The target is a putative restriction endonuclease domain-containing protein.

Target sequence: MTTHNIAAAPSVTLEEYAALPKHPRHELVKGVLVELMVASEEHEHTGSLVNWRLSEHVFPNRLGRVYTSNRGYVTGPDSPVTSRMPDISFVSTERLARSDLAGMLYDGAPDLAVEILSDSNTPAEIAQKIEEYINAGSRAVWVIDIDARTLTVHAAGASPLVLTDADAVGGGDYLPGFACAVADMLPETG

Starting minibinder: MAESASERRKRKLKRWGKRYGKEDPDARELWEELKKTELTPETARRYWAKFIIVLVASRLRRRR

Every structure and binding outcome here is a computed prediction, with no affinity measurement behind it.

The first mutant changes arginine 45 to glycine, in the binder's third helix, and is predicted to be beneficial. Arg45 lies against the target's Asp147 and Ala148 and forms a salt bridge with the aspartate, whereas Gly45 only grazes Asp145 and Ala148. Meanwhile, binder Trp16 picks up a contact with target Pro123. Perhaps shedding a long side chain lets the helices settle in a way that outweighs the lost ion pair. This mutant becomes the parent sequence.

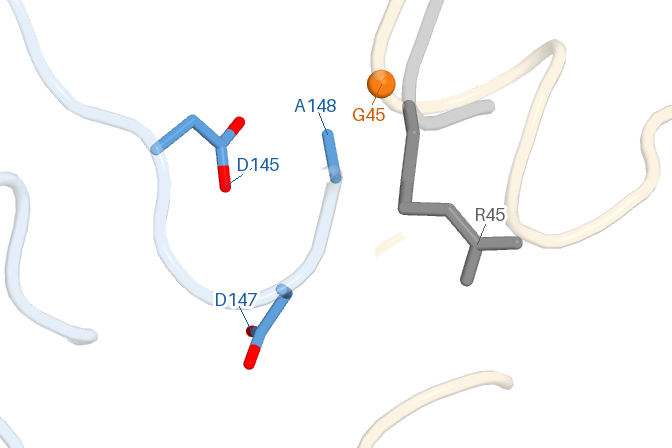
Arginine 45 to glycine beside target Asp145, Asp147 and Ala148, with the old side chain gray, the new residue orange and the target's residues blue. In every panel, a dashed line is a polar contact in that particular model; the text goes by what most predictions agree on, which may be fewer bonds.

Changing proline 41 to lysine and arginine 63 to serine, at opposite ends of the third helix, comes out ahead in the prediction. Pro41 has no lasting contact with the target, but Lys41 rests against its Asp147. Arg63 merely brushes target Glu131 and Asn135, while the shorter serine hydrogen-bonds to Asn135. Either a positive charge near an acid or the new hydrogen bond could account for the gain. Both changes pass into the parent sequence.

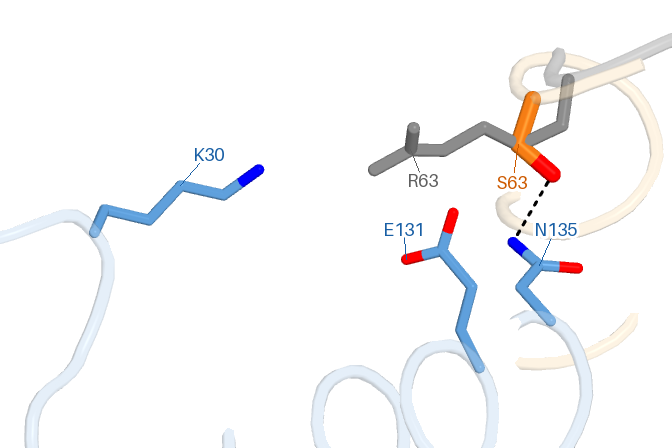
Arginine 63 to serine, with target Lys30, Glu131 and Asn135.

Taking the new serine 63 to glutamine is predicted to be neutral. The longer amide keeps the hydrogen bond to target Asn135 and adds one to Glu131. At the end of a helix, that bond may only just repay the cost of ordering a flexible side chain. The parent sequence keeps serine.

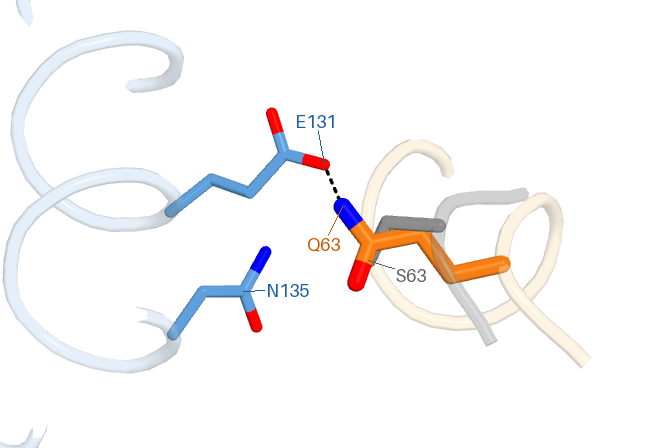
Serine 63 to glutamine, with target Glu131 and Asn135.

Alanine 49 to valine together with leucine 55 to isoleucine, both in the third helix, is predicted to weaken binding. Ala49 skims target Thr152 and Val162, whereas valine sits against Asp145. Ile55 keeps leucine's contact with target Pro123 but trades Ala124 for Ala127. Binder Trp48 also loses target Leu117, and Ser63 loses its hydrogen bond. The two beta-branched residues may shift how the helix lies, though their effects cannot be separated. Neither is kept.

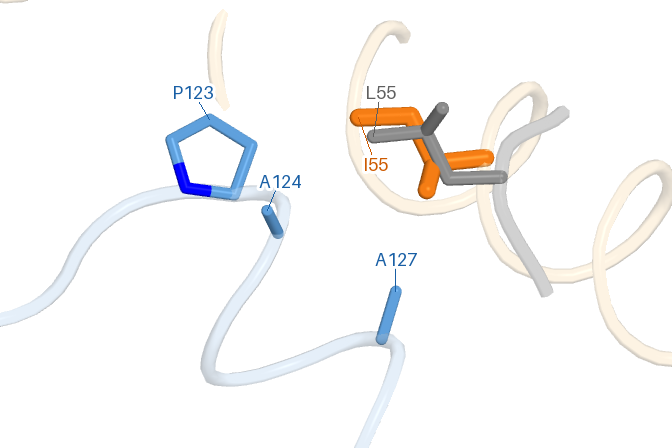
Leucine 55 to isoleucine, with target Pro123, Ala124 and Ala127.

On its own, leucine 55 to methionine comes out behind in the prediction. Both side chains lie against target Pro123 and Ala124, so the contacts do not explain the difference. Leucine may simply cover this small nonpolar patch with less flexibility to give up, and it stays.

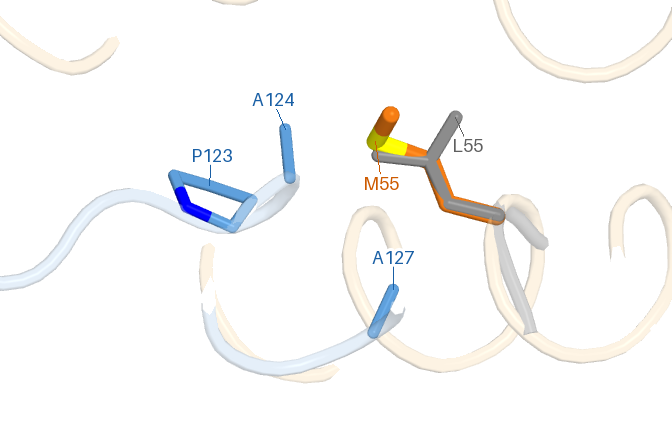
Leucine 55 to methionine, with target Pro123, Ala124 and Ala127.

Arginine 46 to leucine, in the third helix, comes out level with the parent sequence in the prediction. The arginine has no settled partner on the target, and leucine only just reaches its Thr150 and Val162. So glancing a contact probably buries little surface, and the change is not adopted.

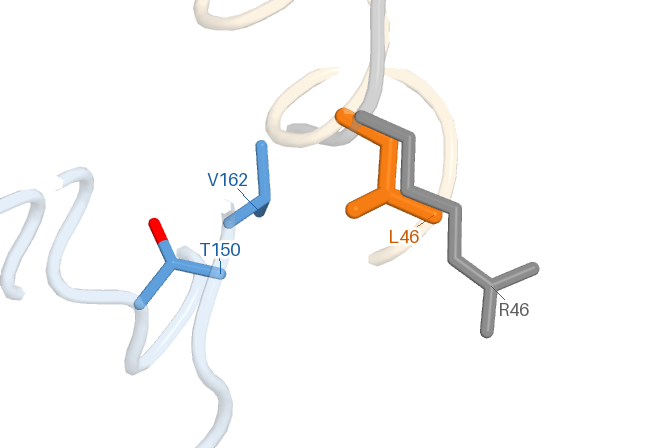
Arginine 46 to leucine, with target Thr150 and Val162.

A mutant combining glutamate 42 to arginine with arginine 59 to isoleucine, again in the third helix, is predicted to be strongly deleterious. Unlike Glu42, Arg42 engages the target, pairing with Asp165 but also approaching the like charge of Arg149. Arg59 stretches across target Ala127, Gln128 and Glu131 and forms a salt bridge with the glutamate. Isoleucine still meets Ala127 and Glu131, but gives up Gln128 and the charge pairing. The Ser63 hydrogen bond goes too. Repulsion at one site or lost attraction at the other could be responsible, and the parent sequence stands.

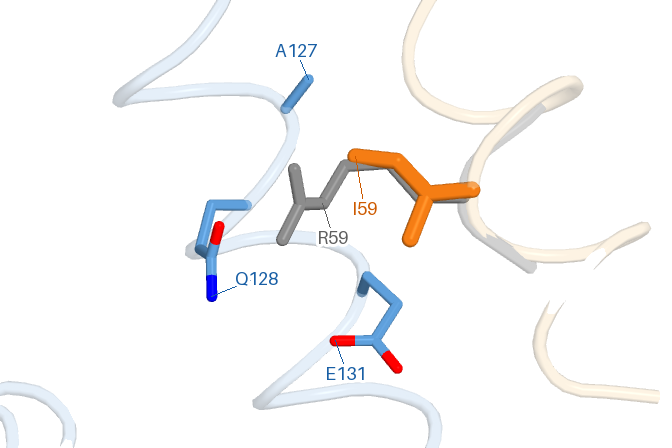
Arginine 59 to isoleucine, with target Ala127, Gln128 and Glu131.

Pairing leucine 55 to isoleucine with arginine 59 to isoleucine comes out far behind in the prediction. Ile55 again moves from target Ala124 to Ala127, and Ile59 again lacks the Gln128 contact and the Glu131 salt bridge. Both ends of the helix lose a partner, as Lys41 leaves target Asp147 and Ser63 leaves Asn135. Removing Arg59 is common to this large setback and the previous one, which makes it a suspect without isolating it. Both changes are dropped.

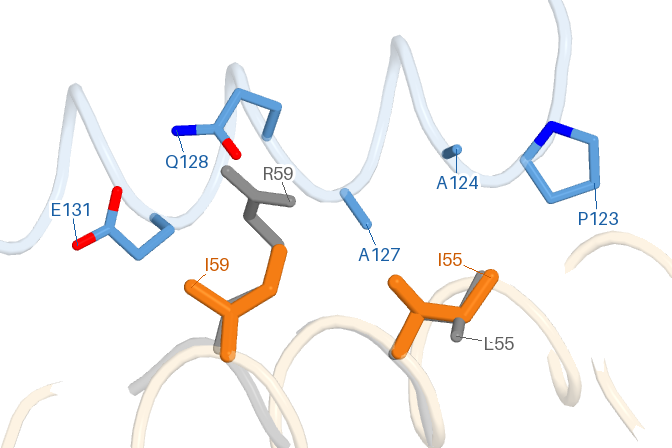
Arginine 59 to isoleucine and leucine 55 to isoleucine, with target Pro123, Ala124, Ala127, Gln128 and Glu131.

In the first helix, alanine 5 to lysine leaves predicted binding about unchanged. Alanine makes no persistent contact, while lysine forms salt bridges with target Asp119 and Asp147. The binder already has basic residues next to both acids, so another may add little. Ala5 remains.

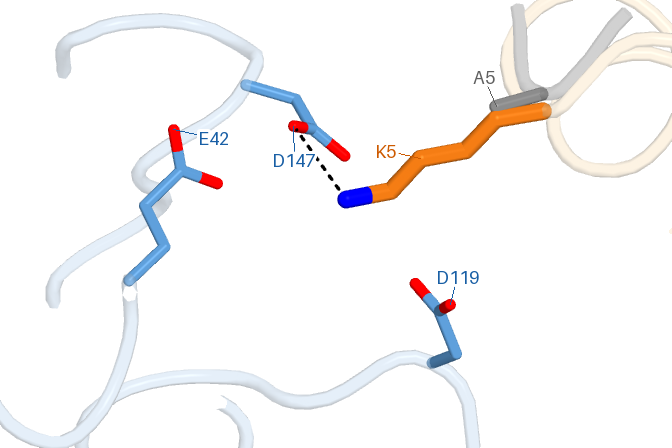
Alanine 5 to lysine, with the target's Glu42, Asp119 and Asp147.

Glycine 45 to histidine with isoleucine 52 to lysine, both in the third helix, is predicted to weaken binding greatly. The mutant cannot be placed reliably on the target, so its contacts are unknown. In the parent sequence, Ile52 nestles against target Pro123 and Ile126, a nonpolar site where burying a charge should be costly. Histidine also restores bulk near target Asp145 and Ala148, where trimming the side chain was favorable. Either could contribute, and neither is carried forward.

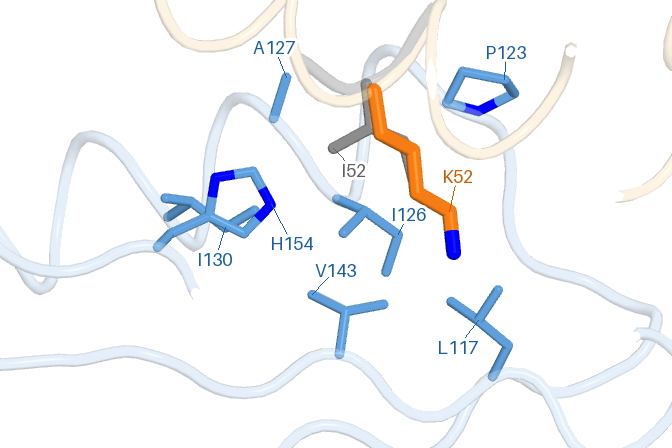
Isoleucine 52 to lysine, with the mutant overlaid on the parent's pose among target Leu117, Pro123, Ile126, Ala127, Ile130, Val143 and His154.

Together, glutamate 42 to arginine and arginine 46 to leucine are predicted to be neutral. Here position 42 has no stable contact before or after, and Leu46 gains only a light touch on target Val162. The parent sequence is retained. Since Arg42 is tolerated in this setting, the loss of Arg59 looks the likelier cause of the earlier drop in which both featured.

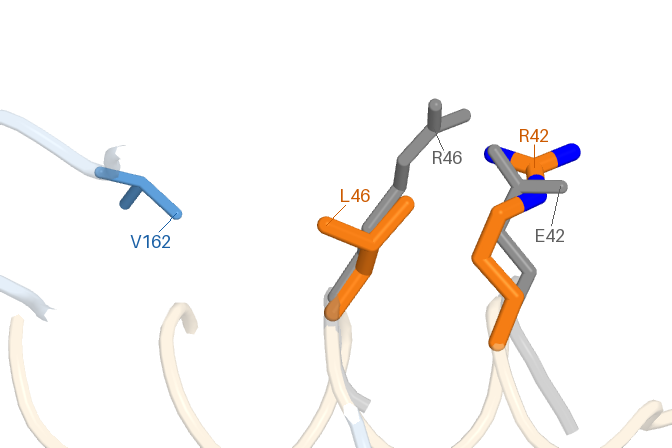
Glutamate 42 to arginine and arginine 46 to leucine, with target Val162.

Changing lysine 41 to arginine, early in the third helix, makes little difference to the prediction. Arginine keeps the positive charge but meets target Asp147 more loosely than lysine does, suggesting that a close fit matters little here. Lysine stays.

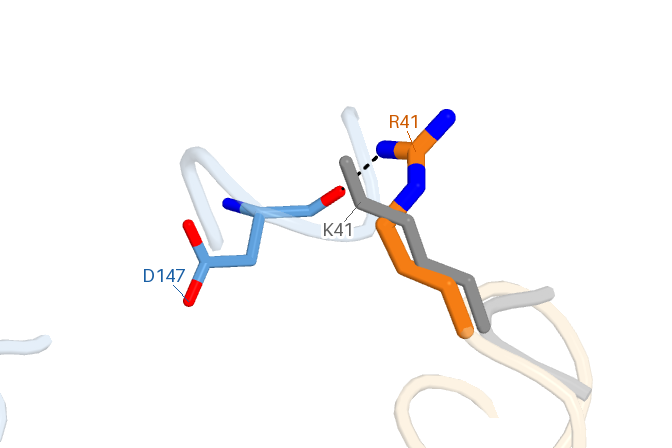
Lysine 41 to arginine, with target Asp147.

Arginine 8 to valine, in the first helix, is predicted to be neutral. The salt bridge to target Asp119 disappears, and valine puts nothing in its place. This ion pair seems dispensable, perhaps because water solvates the separated charges nearly as well. The change is not taken up.

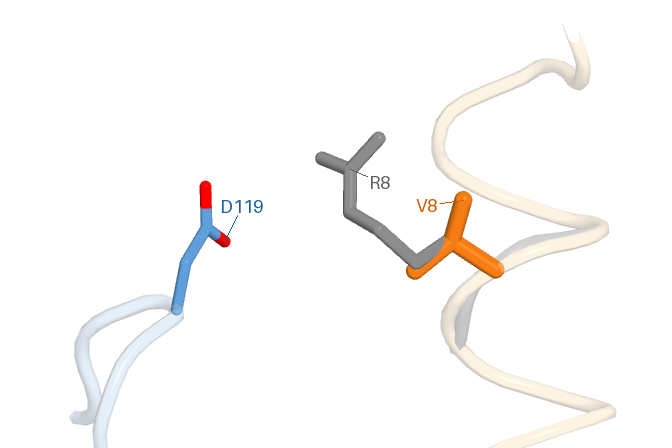
Arginine 8 to valine, with target Asp119.

Further along that helix, tyrosine 20 to isoleucine is predicted to be deleterious. Tyrosine covers target Pro123 and Ala124 and hydrogen-bonds to the Ala124 backbone, while isoleucine keeps only the proline contact. In the binder's third helix, Trp48 also loses target Leu117 and Asn121, and Phe51 loses Pro123. The tyrosine therefore appears to help seat the other aromatic rings as well as making its own bond. It is retained.

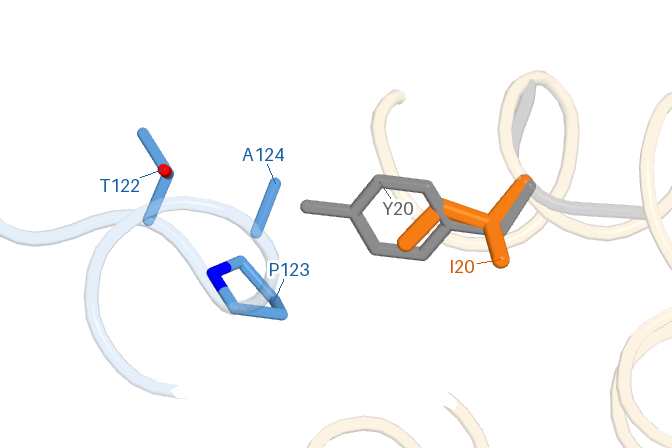
Tyrosine 20 to isoleucine, with target Thr122, Pro123 and Ala124.

With arginine 9 to alanine in the first helix and leucine 60 to asparagine in the third, the mutant falls far behind in the prediction. Ala9 cannot replace the arginine's salt bridges to target Asp145 and Asp147, and Asn60 hardly reaches Glu131, against which leucine rests. Binder Trp48 comes away from target Leu117, Asn121 and Thr122. Binder Arg8 now pairs with Asp147 and Ala49 meets Val162, evidently without compensating. Lost charge pairing and lost nonpolar bulk are both plausible causes, and the parent sequence is unchanged.

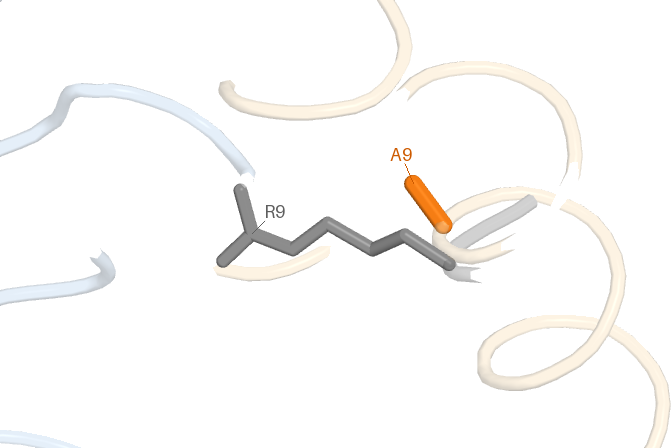
Arginine 9 to alanine, with the parent binder overlaid on the mutant's pose and no target residue near enough to draw.

Tryptophan 16 to serine, in the first helix, combined with glycine 45 to valine, in the third, is predicted to weaken binding. Trp16 lies on target Thr122, whereas serine contacts Pro123, and Val45 presses on Ala148, which glycine only grazes. Binder Lys12 gains a hydrogen bond to the target's Asn121 backbone, and Leu60 reaches Ile134. However, binder Tyr20 loses its Pro123 contact and its hydrogen bond to Ala124, and Lys41 parts from Asp147. Removing a large ring, adding bulk at 45, or both may reseat the binder less favorably. Neither change is kept.

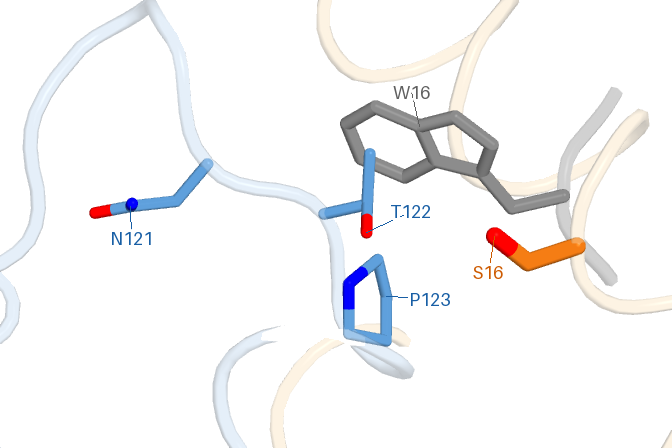
Tryptophan 16 to serine, with target Asn121, Thr122 and Pro123.

The best design overall thus carries proline 41 to lysine, arginine 45 to glycine and arginine 63 to serine. It comes out far ahead of the starting design in the prediction, with a confidently modelled interface.

Final sequence: MAESASERRKRKLKRWGKRYGKEDPDARELWEELKKTELTKETAGRYWAKFIIVLVASRLRRSR

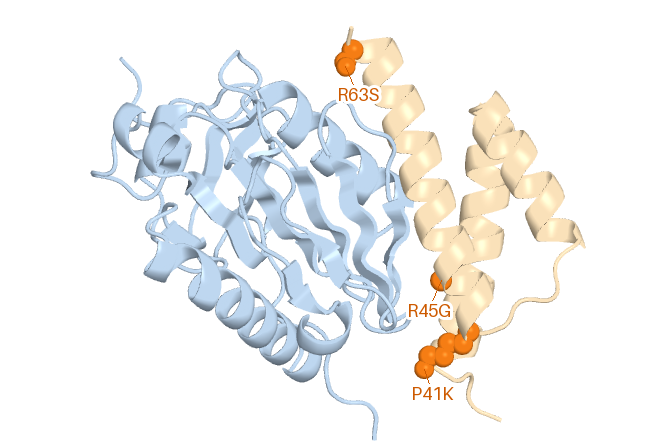
The whole final complex, with the target pale blue, the binder pale orange and the side chains that differ from the start as orange spheres.

The predictions favor a binder that covers the target's Pro123 and the helix beyond it with aromatic and aliphatic side chains. Single changes support tyrosine at binder position 20, with its backbone hydrogen bond, and leucine at 55. Trp16, Trp48, Phe51, Ile52 and Val56 complete this surface in the model, with Leu60 at its edge, though none is tested alone. Around that core, the predictions favor arginine at 59 facing target Glu131 and arginine at 9 facing Asp145 and Asp147, both inferred from double mutants. They also favor glycine over arginine at 45, and accept lysine or arginine at 41 and serine or glutamine at 63, opposite target Asn135.

The changes they argue against, mostly on the evidence of paired changes, are a charge at 52, bulk at 45, replacement of Tyr20 or Leu55, and removal of Arg9 or Arg59. Adding salt bridges at 5, removing one at 8 or adding a light nonpolar contact at 46 does little to predicted binding.